# Nanobody variants against a Bacillus ASCH domain-containing protein

A tryptophan projecting from a helix was the landmark of this site on the target, an ASCH domain-containing protein from Bacillus. Beside the helix lay strands bearing both hydrophobic and charged side chains.

Target sequence: MNETVHDLKIMPQYLWAVKTGIKGFEIRKNDREFQVGDILRLREYKDGQYTGRLVLGRITFITSFEQKDNYVVLNFKRLRLDEAV

Starting nanobody, 121 residues: QVQLVESGGGVVQPGRSLRLSCAASGFTIGYSITGWYRQAPGKQRELVASIFPGTDETYYADSVKGRFTISRDNSKNTMYLQMNSLKPEDTAVYYCAKHGLSSYTDDDNVWGQGTQVTVSS

Predicted starting complex, target first:
Amino acid sequence: MNETVHDLKIMPQYLWAVKTGIKGFEIRKNDREFQVGDILRLREYKDGQYTGRLVLGRITFITSFEQKDNYVVLNFKRLRLDEAV
Amino acid sequence: QVQLVESGGGVVQPGRSLRLSCAASGFTIGYSITGWYRQAPGKQRELVASIFPGTDETYYADSVKGRFTISRDNSKNTMYLQMNSLKPEDTAVYYCAKHGLSSYTDDDNVWGQGTQVTVSS
Repeated sequence: MNETVHDLKIMPQYLWAVKTGIKGFEIRKNDREFQVGDILRLREYKDGQYTGRLVLGRITFITSFEQKDNYVVLNFKRLRLDEAV
Repeated sequence: QVQLVESGGGVVQPGRSLRLSCAASGFTIGYSITGWYRQAPGKQRELVASIFPGTDETYYADSVKGRFTISRDNSKNTMYLQMNSLKPEDTAVYYCAKHGLSSYTDDDNVWGQGTQVTVSS
């Protein structure tokens, strides 16, 4: 069974916040039909370019509560695949 | 009305220090993600440092790590940037900003007017 992977841009300070665990969510326009269990691939984007750094997260909870129309909060748990070896 | 006013810029010799201040009004600085940016002539504005609400965790660009310290005083609603060991490449207009909610664009940021820092011998 293939899991859907969503590529999303993220600025350096927020990638750092996700990597350190102080940020575990994203607020995004729901233009991708995000589902619980899908993978977020958060790719660092700086000065119009991808830097090559990224973080993977599995969506664990989705809500549109109190959001603008067509926006969702995506709670996710960071995947630390490089530490599973 | 959200406003940010920078101060503390100037002309200094390499190796010296400066402290920038960012006075905020219209919002509580301790509840927002805020940060310092800079723009050198002919370059795009770049992030220098950010401070996150609650735990006051700090992020630094690699080019300033170990030399610059971001902080804030919630009782004065003011953010600071302590700049030590200044180099000519630190020459830029420095801006403070209140970050929007987006993690992928700074289009929703509210910017100050900027303060000039010039490092030259």

All structures and binding changes described here came from computation, and none was observed experimentally. Numbering runs sequentially along each chain, without an antibody scheme.

Initially, the binder's CDR2 lay against the helix around target Trp16, while CDR3 reached from target Tyr14 to the strands. Each variant was made from, and compared with, the best design so far, called the reference.

## 1. Phe52Pro

Binder Phe52, in CDR2, rested against target Gln13, Trp16, Ala17 and Ile22. For the Phe52Pro variant, binding was expected to be weaker than the reference's.

No reliable pose emerged. Proline probably could not cover the same surface and may have distorted the loop, and the starting design remained the reference.

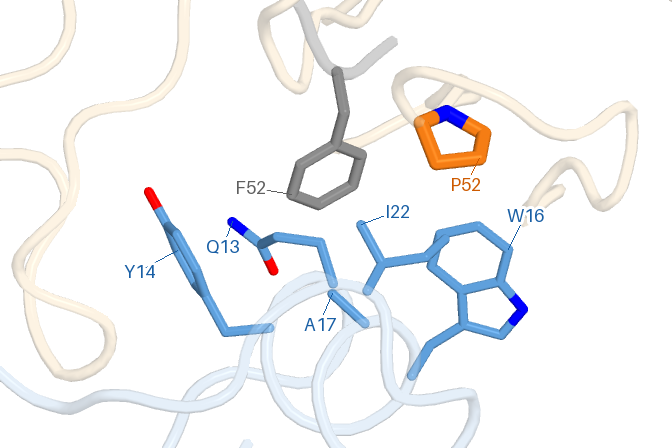
Phe52Pro, with the old side chain gray, the new one orange, and target Gln13, Tyr14, Trp16, Ala17 and Ile22 blue. The close-ups each come from a single predicted structure, whose polar contacts are dashed; a bond that most other predictions lack is treated as absent in the text.

## 2. Tyr59Met

Also in CDR2, Tyr59 lay against Pro12, Gln13 and Trp16 of the target helix. Predicted binding after Tyr59Met was worse than that of the reference.

The variant could not be placed with confidence, and tyrosine stayed. A flexible methionine was presumably a poor substitute for a flat ring.

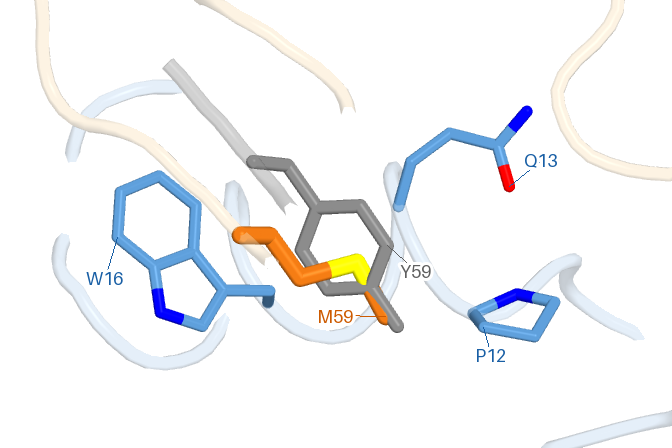
Tyr59Met beside target Pro12, Gln13 and Trp16.

## 3. Phe52Asp and Tyr59His

This variant changed both CDR2 aromatics, which shared target Gln13 and Trp16. With Phe52Asp and Tyr59His together, the binder was predicted to bind far less strongly.

Its pose was uncertain, and neither mutation was kept. A carboxylate facing a largely nonpolar patch could have been costly, but this pair alone could not apportion the loss.

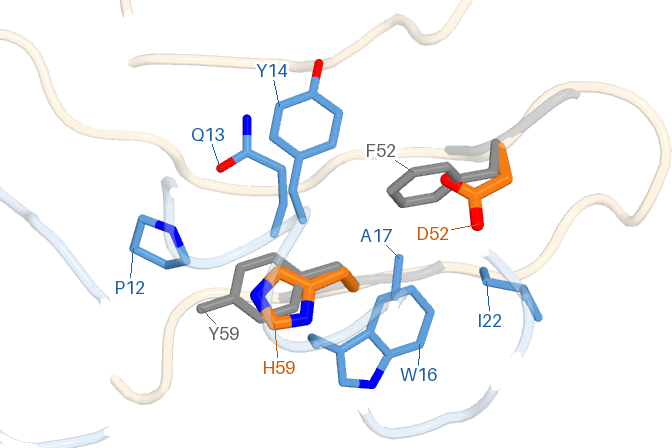
Phe52Asp and Tyr59His laid onto the reference's pose, near target Pro12, Gln13, Trp16 and Ile22.

## 4. His99Leu

His99, in the binder's CDR3, hydrogen-bonded to target Tyr14. His99Leu yielded a tighter predicted binder, which became the reference.

Leucine gave up that bond and settled against target Gln13, while binder Leu101 gained contact with target Phe25. The benefit may therefore have come partly from how the surrounding loop sat.

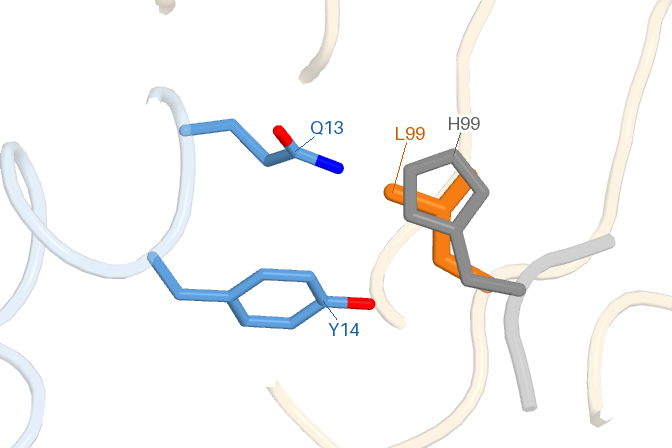
His99Leu with target Gln13 and Tyr14.

## 5. Leu101Asp

Leu101 of CDR3 now leaned on Phe25, in a target strand. For the Leu101Asp variant, binding was expected to be weaker than the reference's.

Aspartate lost that packing and only grazed target Lys23. Such a marginal approach to a positive charge apparently did not repay the lost hydrophobic contact, and leucine was retained.

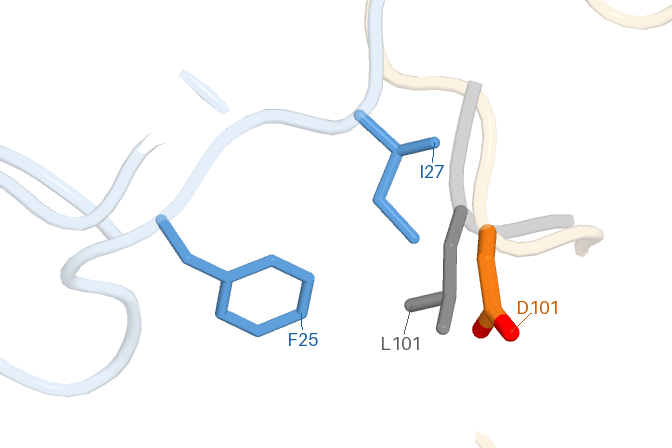
Leu101Asp near target Phe25 and Ile27.

## 6. Tyr104Ser

Further along CDR3, Tyr104 lay against target Lys9 and Arg28. Computed binding after Tyr104Ser was on par with that of the reference.

Serine still touched Lys9 but not Arg28, and binder Ser102 gained a hydrogen bond to the backbone of target Ile27. Either the ring contributed little or the new bond compensated. The reference kept Tyr104.

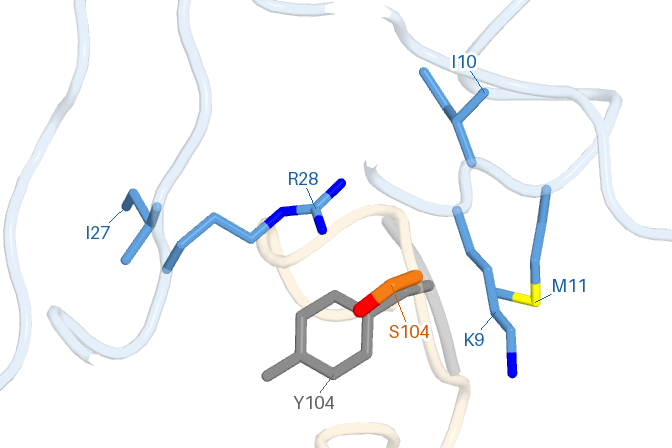
Tyr104Ser among target Lys9, Ile10, Met11, Ile27 and Arg28.

## 7. Gly100Arg

Gly100, in CDR3, used its backbone to hydrogen-bond with target Tyr14. Carrying Gly100Arg, the binder was predicted to bind much less strongly.

There was no dependable pose to inspect. Arginine may have found no room, or the loop may have needed a backbone conformation that glycine adopts easily. Glycine stayed.

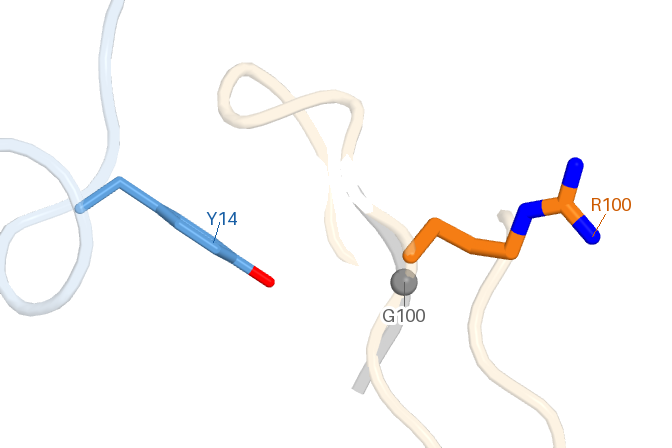
Gly100Arg next to target Tyr14.

## 8. Tyr59Val

Binder Tyr59 still spanned target Pro12, Gln13 and Trp16. Tyr59Val yielded a far looser binder in the prediction and was set aside.

Valine retained only the contact with Trp16. Its short, branched side chain seemed unable to reach across the start of the helix as the ring had.

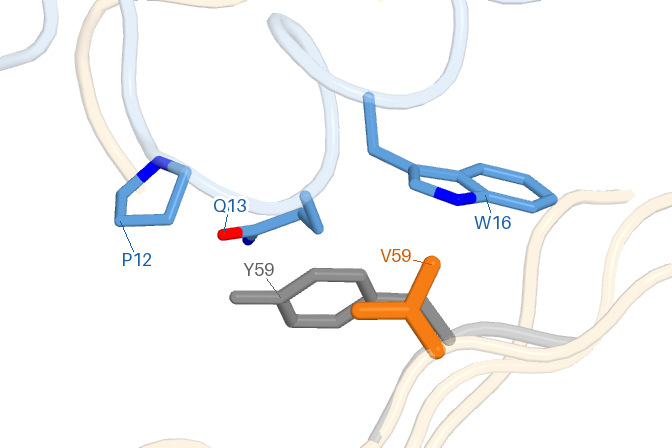
Tyr59Val facing target Pro12, Gln13 and Trp16.

## 9. Tyr59Ile

Tyr59Ile put another branched aliphatic residue in place of the ring on target Pro12, Gln13 and Trp16. For this variant, binding was expected to be weaker than the reference's.

Isoleucine reached Pro12 and Gln13 but missed Trp16. Elsewhere, binder Leu99 picked up target Tyr14, and binder Glu57 lost target Ile22. Incomplete coverage of the helix was again a plausible cause, and the reference stood.

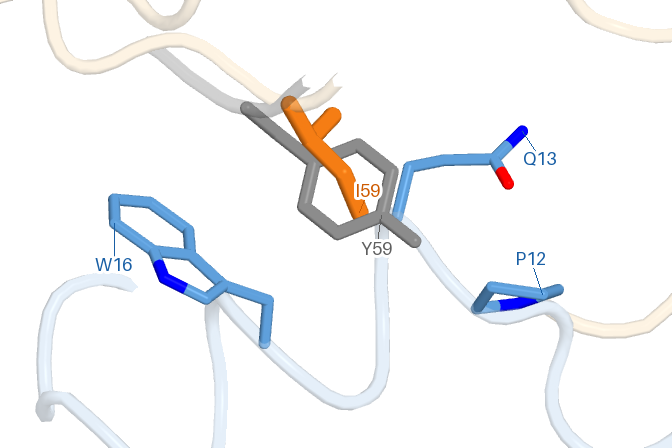
Tyr59Ile with target Pro12, Gln13 and Trp16.

## 10. Ser103Tyr

Ser103 of CDR3 nestled against target Ile10 and Tyr14, hydrogen-bonded to Glu26 and Arg28, and made a backbone-to-backbone hydrogen bond with Met11. Predicted binding after Ser103Tyr was far worse than that of the reference.

The complex could not be modelled reliably. Tyrosine was probably too bulky for this polar niche, with its hydroxyl much too far out to stand in for serine's. The mutation was dropped.

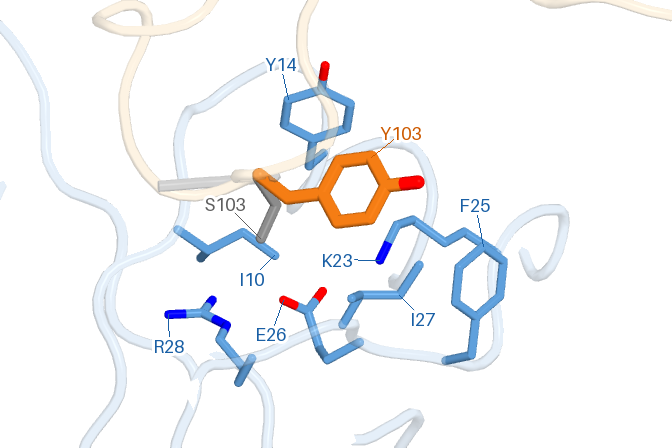
Ser103Tyr amid target residues including Ile10, Tyr14, Glu26 and Arg28.

## 11. Glu57Arg and Leu99Gln

Glu57 in CDR2 contacted target Trp16 and Ile22, while Leu99 in CDR3 contacted target Gln13. With Glu57Arg and Leu99Gln, the binder was predicted to bind more strongly, and both entered the reference.

Arg57 kept only Ile22, and Gln99 merely brushed target Gln13 and Tyr14. These contacts did not explain the gain, and neither mutation was tested alone.

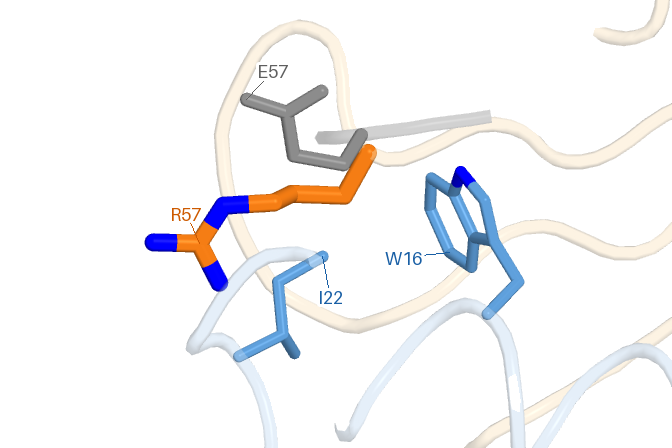
Glu57Arg beside target Trp16 and Ile22.

## 12. Leu101Asp

In the new reference, binder Leu101 lay across both Phe25 and Ile27 of the target. Leu101Asp, applied in this background, yielded a looser predicted binder and was not kept.

Aspartate found no lasting partner. Binder Ile33 gained packing against target Tyr14, and binder Arg57 and Gln99 gained hydrogen bonds to target Thr20 and Gln13, respectively. These apparently did not make up for uncovering the hydrophobic patch.

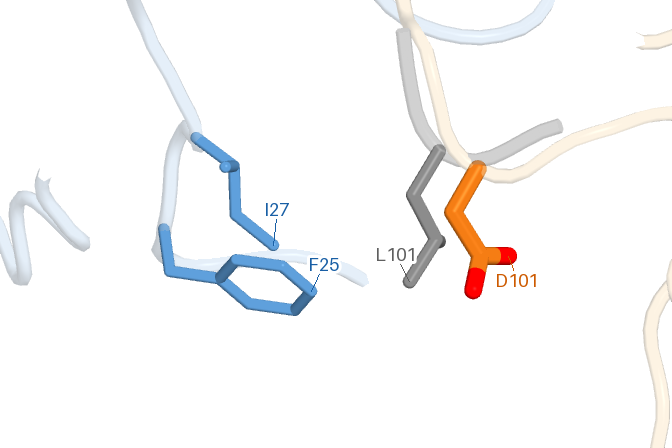
Leu101Asp opposite target Phe25 and Ile27.

## 13. Tyr59His

Tyr59His, now on its own, changed the binder's ring on target Pro12, Gln13 and Trp16. For this variant, binding was expected to match the reference's, and Tyr59 stayed.

Histidine preserved those contacts, and binder Gln99 gained a hydrogen bond to Gln13. Set beside methionine, valine and isoleucine, this suggested that a flat ring was what mattered. It also pointed to Phe52Asp as the main liability in variant 3, although the backgrounds differed.

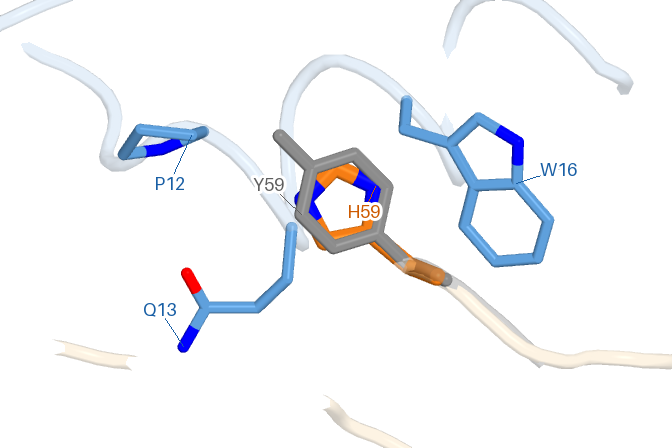
Tyr59His alongside target Pro12, Gln13 and Trp16.

## 14. Thr58Ala

Thr58, in CDR2, made only glancing contact with target Trp16. Computed binding after Thr58Ala was better than that of the reference, so the mutation was carried forward.

Alanine was just as peripheral, but neighbouring Arg57 now lay against target Trp16 and Thr20. The effect was plausibly indirect, with the smaller residue letting this stretch of CDR2 settle differently.

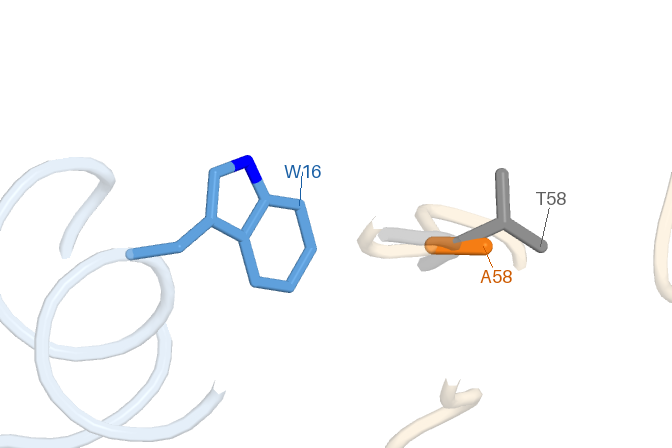
Thr58Ala near target Trp16.

## 15. Ser102Leu

Ser102 of CDR3 only skimmed target Met11 and Tyr14. With Ser102Leu, the binder was predicted to bind more strongly, and this variant became the reference.

Leucine reached target Ile27, although binder Arg57 lost contact with target Ile22. The new side chain probably extended the hydrophobic cover that binder Leu101 already gave the strand.

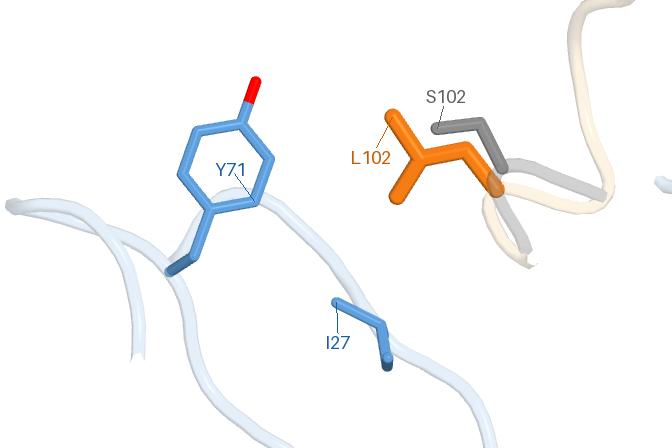
Ser102Leu with target Ile27 and Tyr71.

## 16. Leu102Lys

Leu102Lys swapped the binder's new leucine on target Ile27 for a long, charged side chain. It yielded a looser predicted binder, and leucine remained.

Lysine left Ile27 and made only faint contact with target Met11, Tyr14 and Tyr71. A salt bridge appeared between binder Asp62 and target Arg53, but seemingly did not offset the lost nonpolar packing.

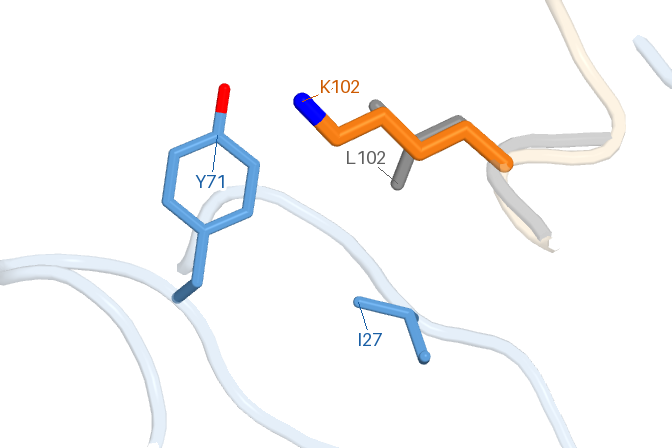
Leu102Lys near target Ile27 and Tyr71.

## 17. Ser103Thr

Ser103Thr added a methyl group to the binder serine that touched target Ile10 and Tyr14 and hydrogen-bonded to Met11, Glu26 and Arg28. For this variant, binding was expected to be weaker than the reference's.

Threonine kept all these interactions and added packing against Glu26, so the contacts alone did not explain the loss. Together with the tyrosine result, it suggested a niche with little spare room. Serine stayed.

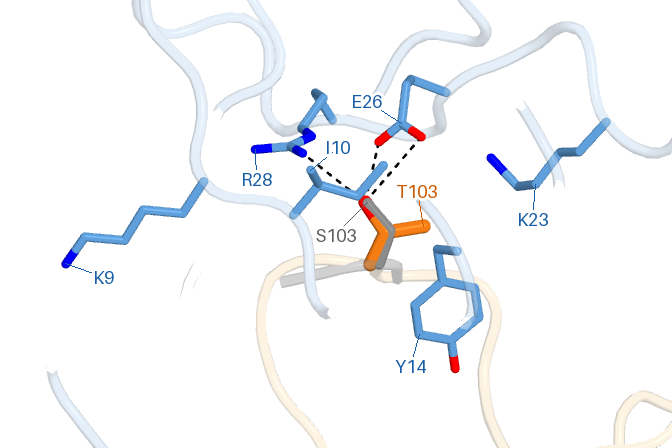
Ser103Thr among target residues including Ile10, Tyr14, Glu26 and Arg28.

## The resulting design and what the target wants

The best design was variant 15, carrying Glu57Arg, Thr58Ala, His99Gln and Ser102Leu relative to the start. Its predicted binding was far better than the starting nanobody's, and its interface was modelled with confidence.

Final sequence: QVQLVESGGGVVQPGRSLRLSCAASGFTIGYSITGWYRQAPGKQRELVASIFPGTDRAYYADSVKGRFTISRDNSKNTMYLQMNSLKPEDTAVYYCAKQGLLSYTDDDNVWGQGTQVTVSS

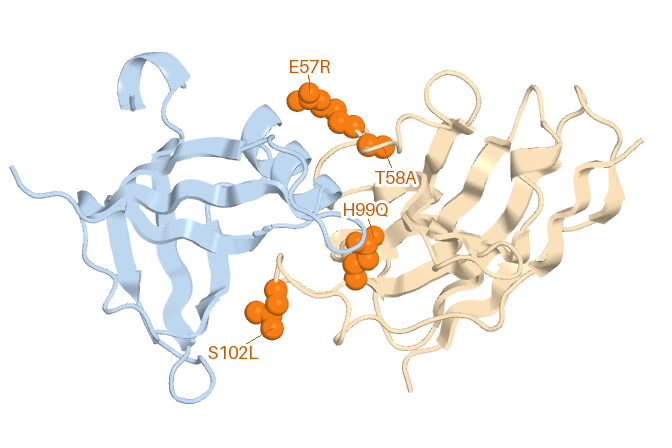
The final complex, with the target pale blue, the binder pale orange, and side chains differing from the start as orange spheres.

On the helix around target Trp16, the predictions favored flat rings from CDR2: phenylalanine at binder position 52, and tyrosine or histidine at 59. They also favored alanine at 58, and Arg57 with Gln99, which were assessed only as a pair.

Along the strands, they favored leucines at binder positions 101 and 102, together covering target Phe25 and Ile27. These were best flanked by small residues, with Gly100 bonding to target Tyr14 and Ser103 to target Met11, Glu26 and Arg28. Binder position 104 was more forgiving, accepting serine as well as tyrosine.

The changes to avoid, by these predictions, were proline and probably aspartate at 52, the nonaromatic side chains tried at 59, aspartate at 101, lysine at 102, arginine at 100, and added bulk at 103, even a single methyl group.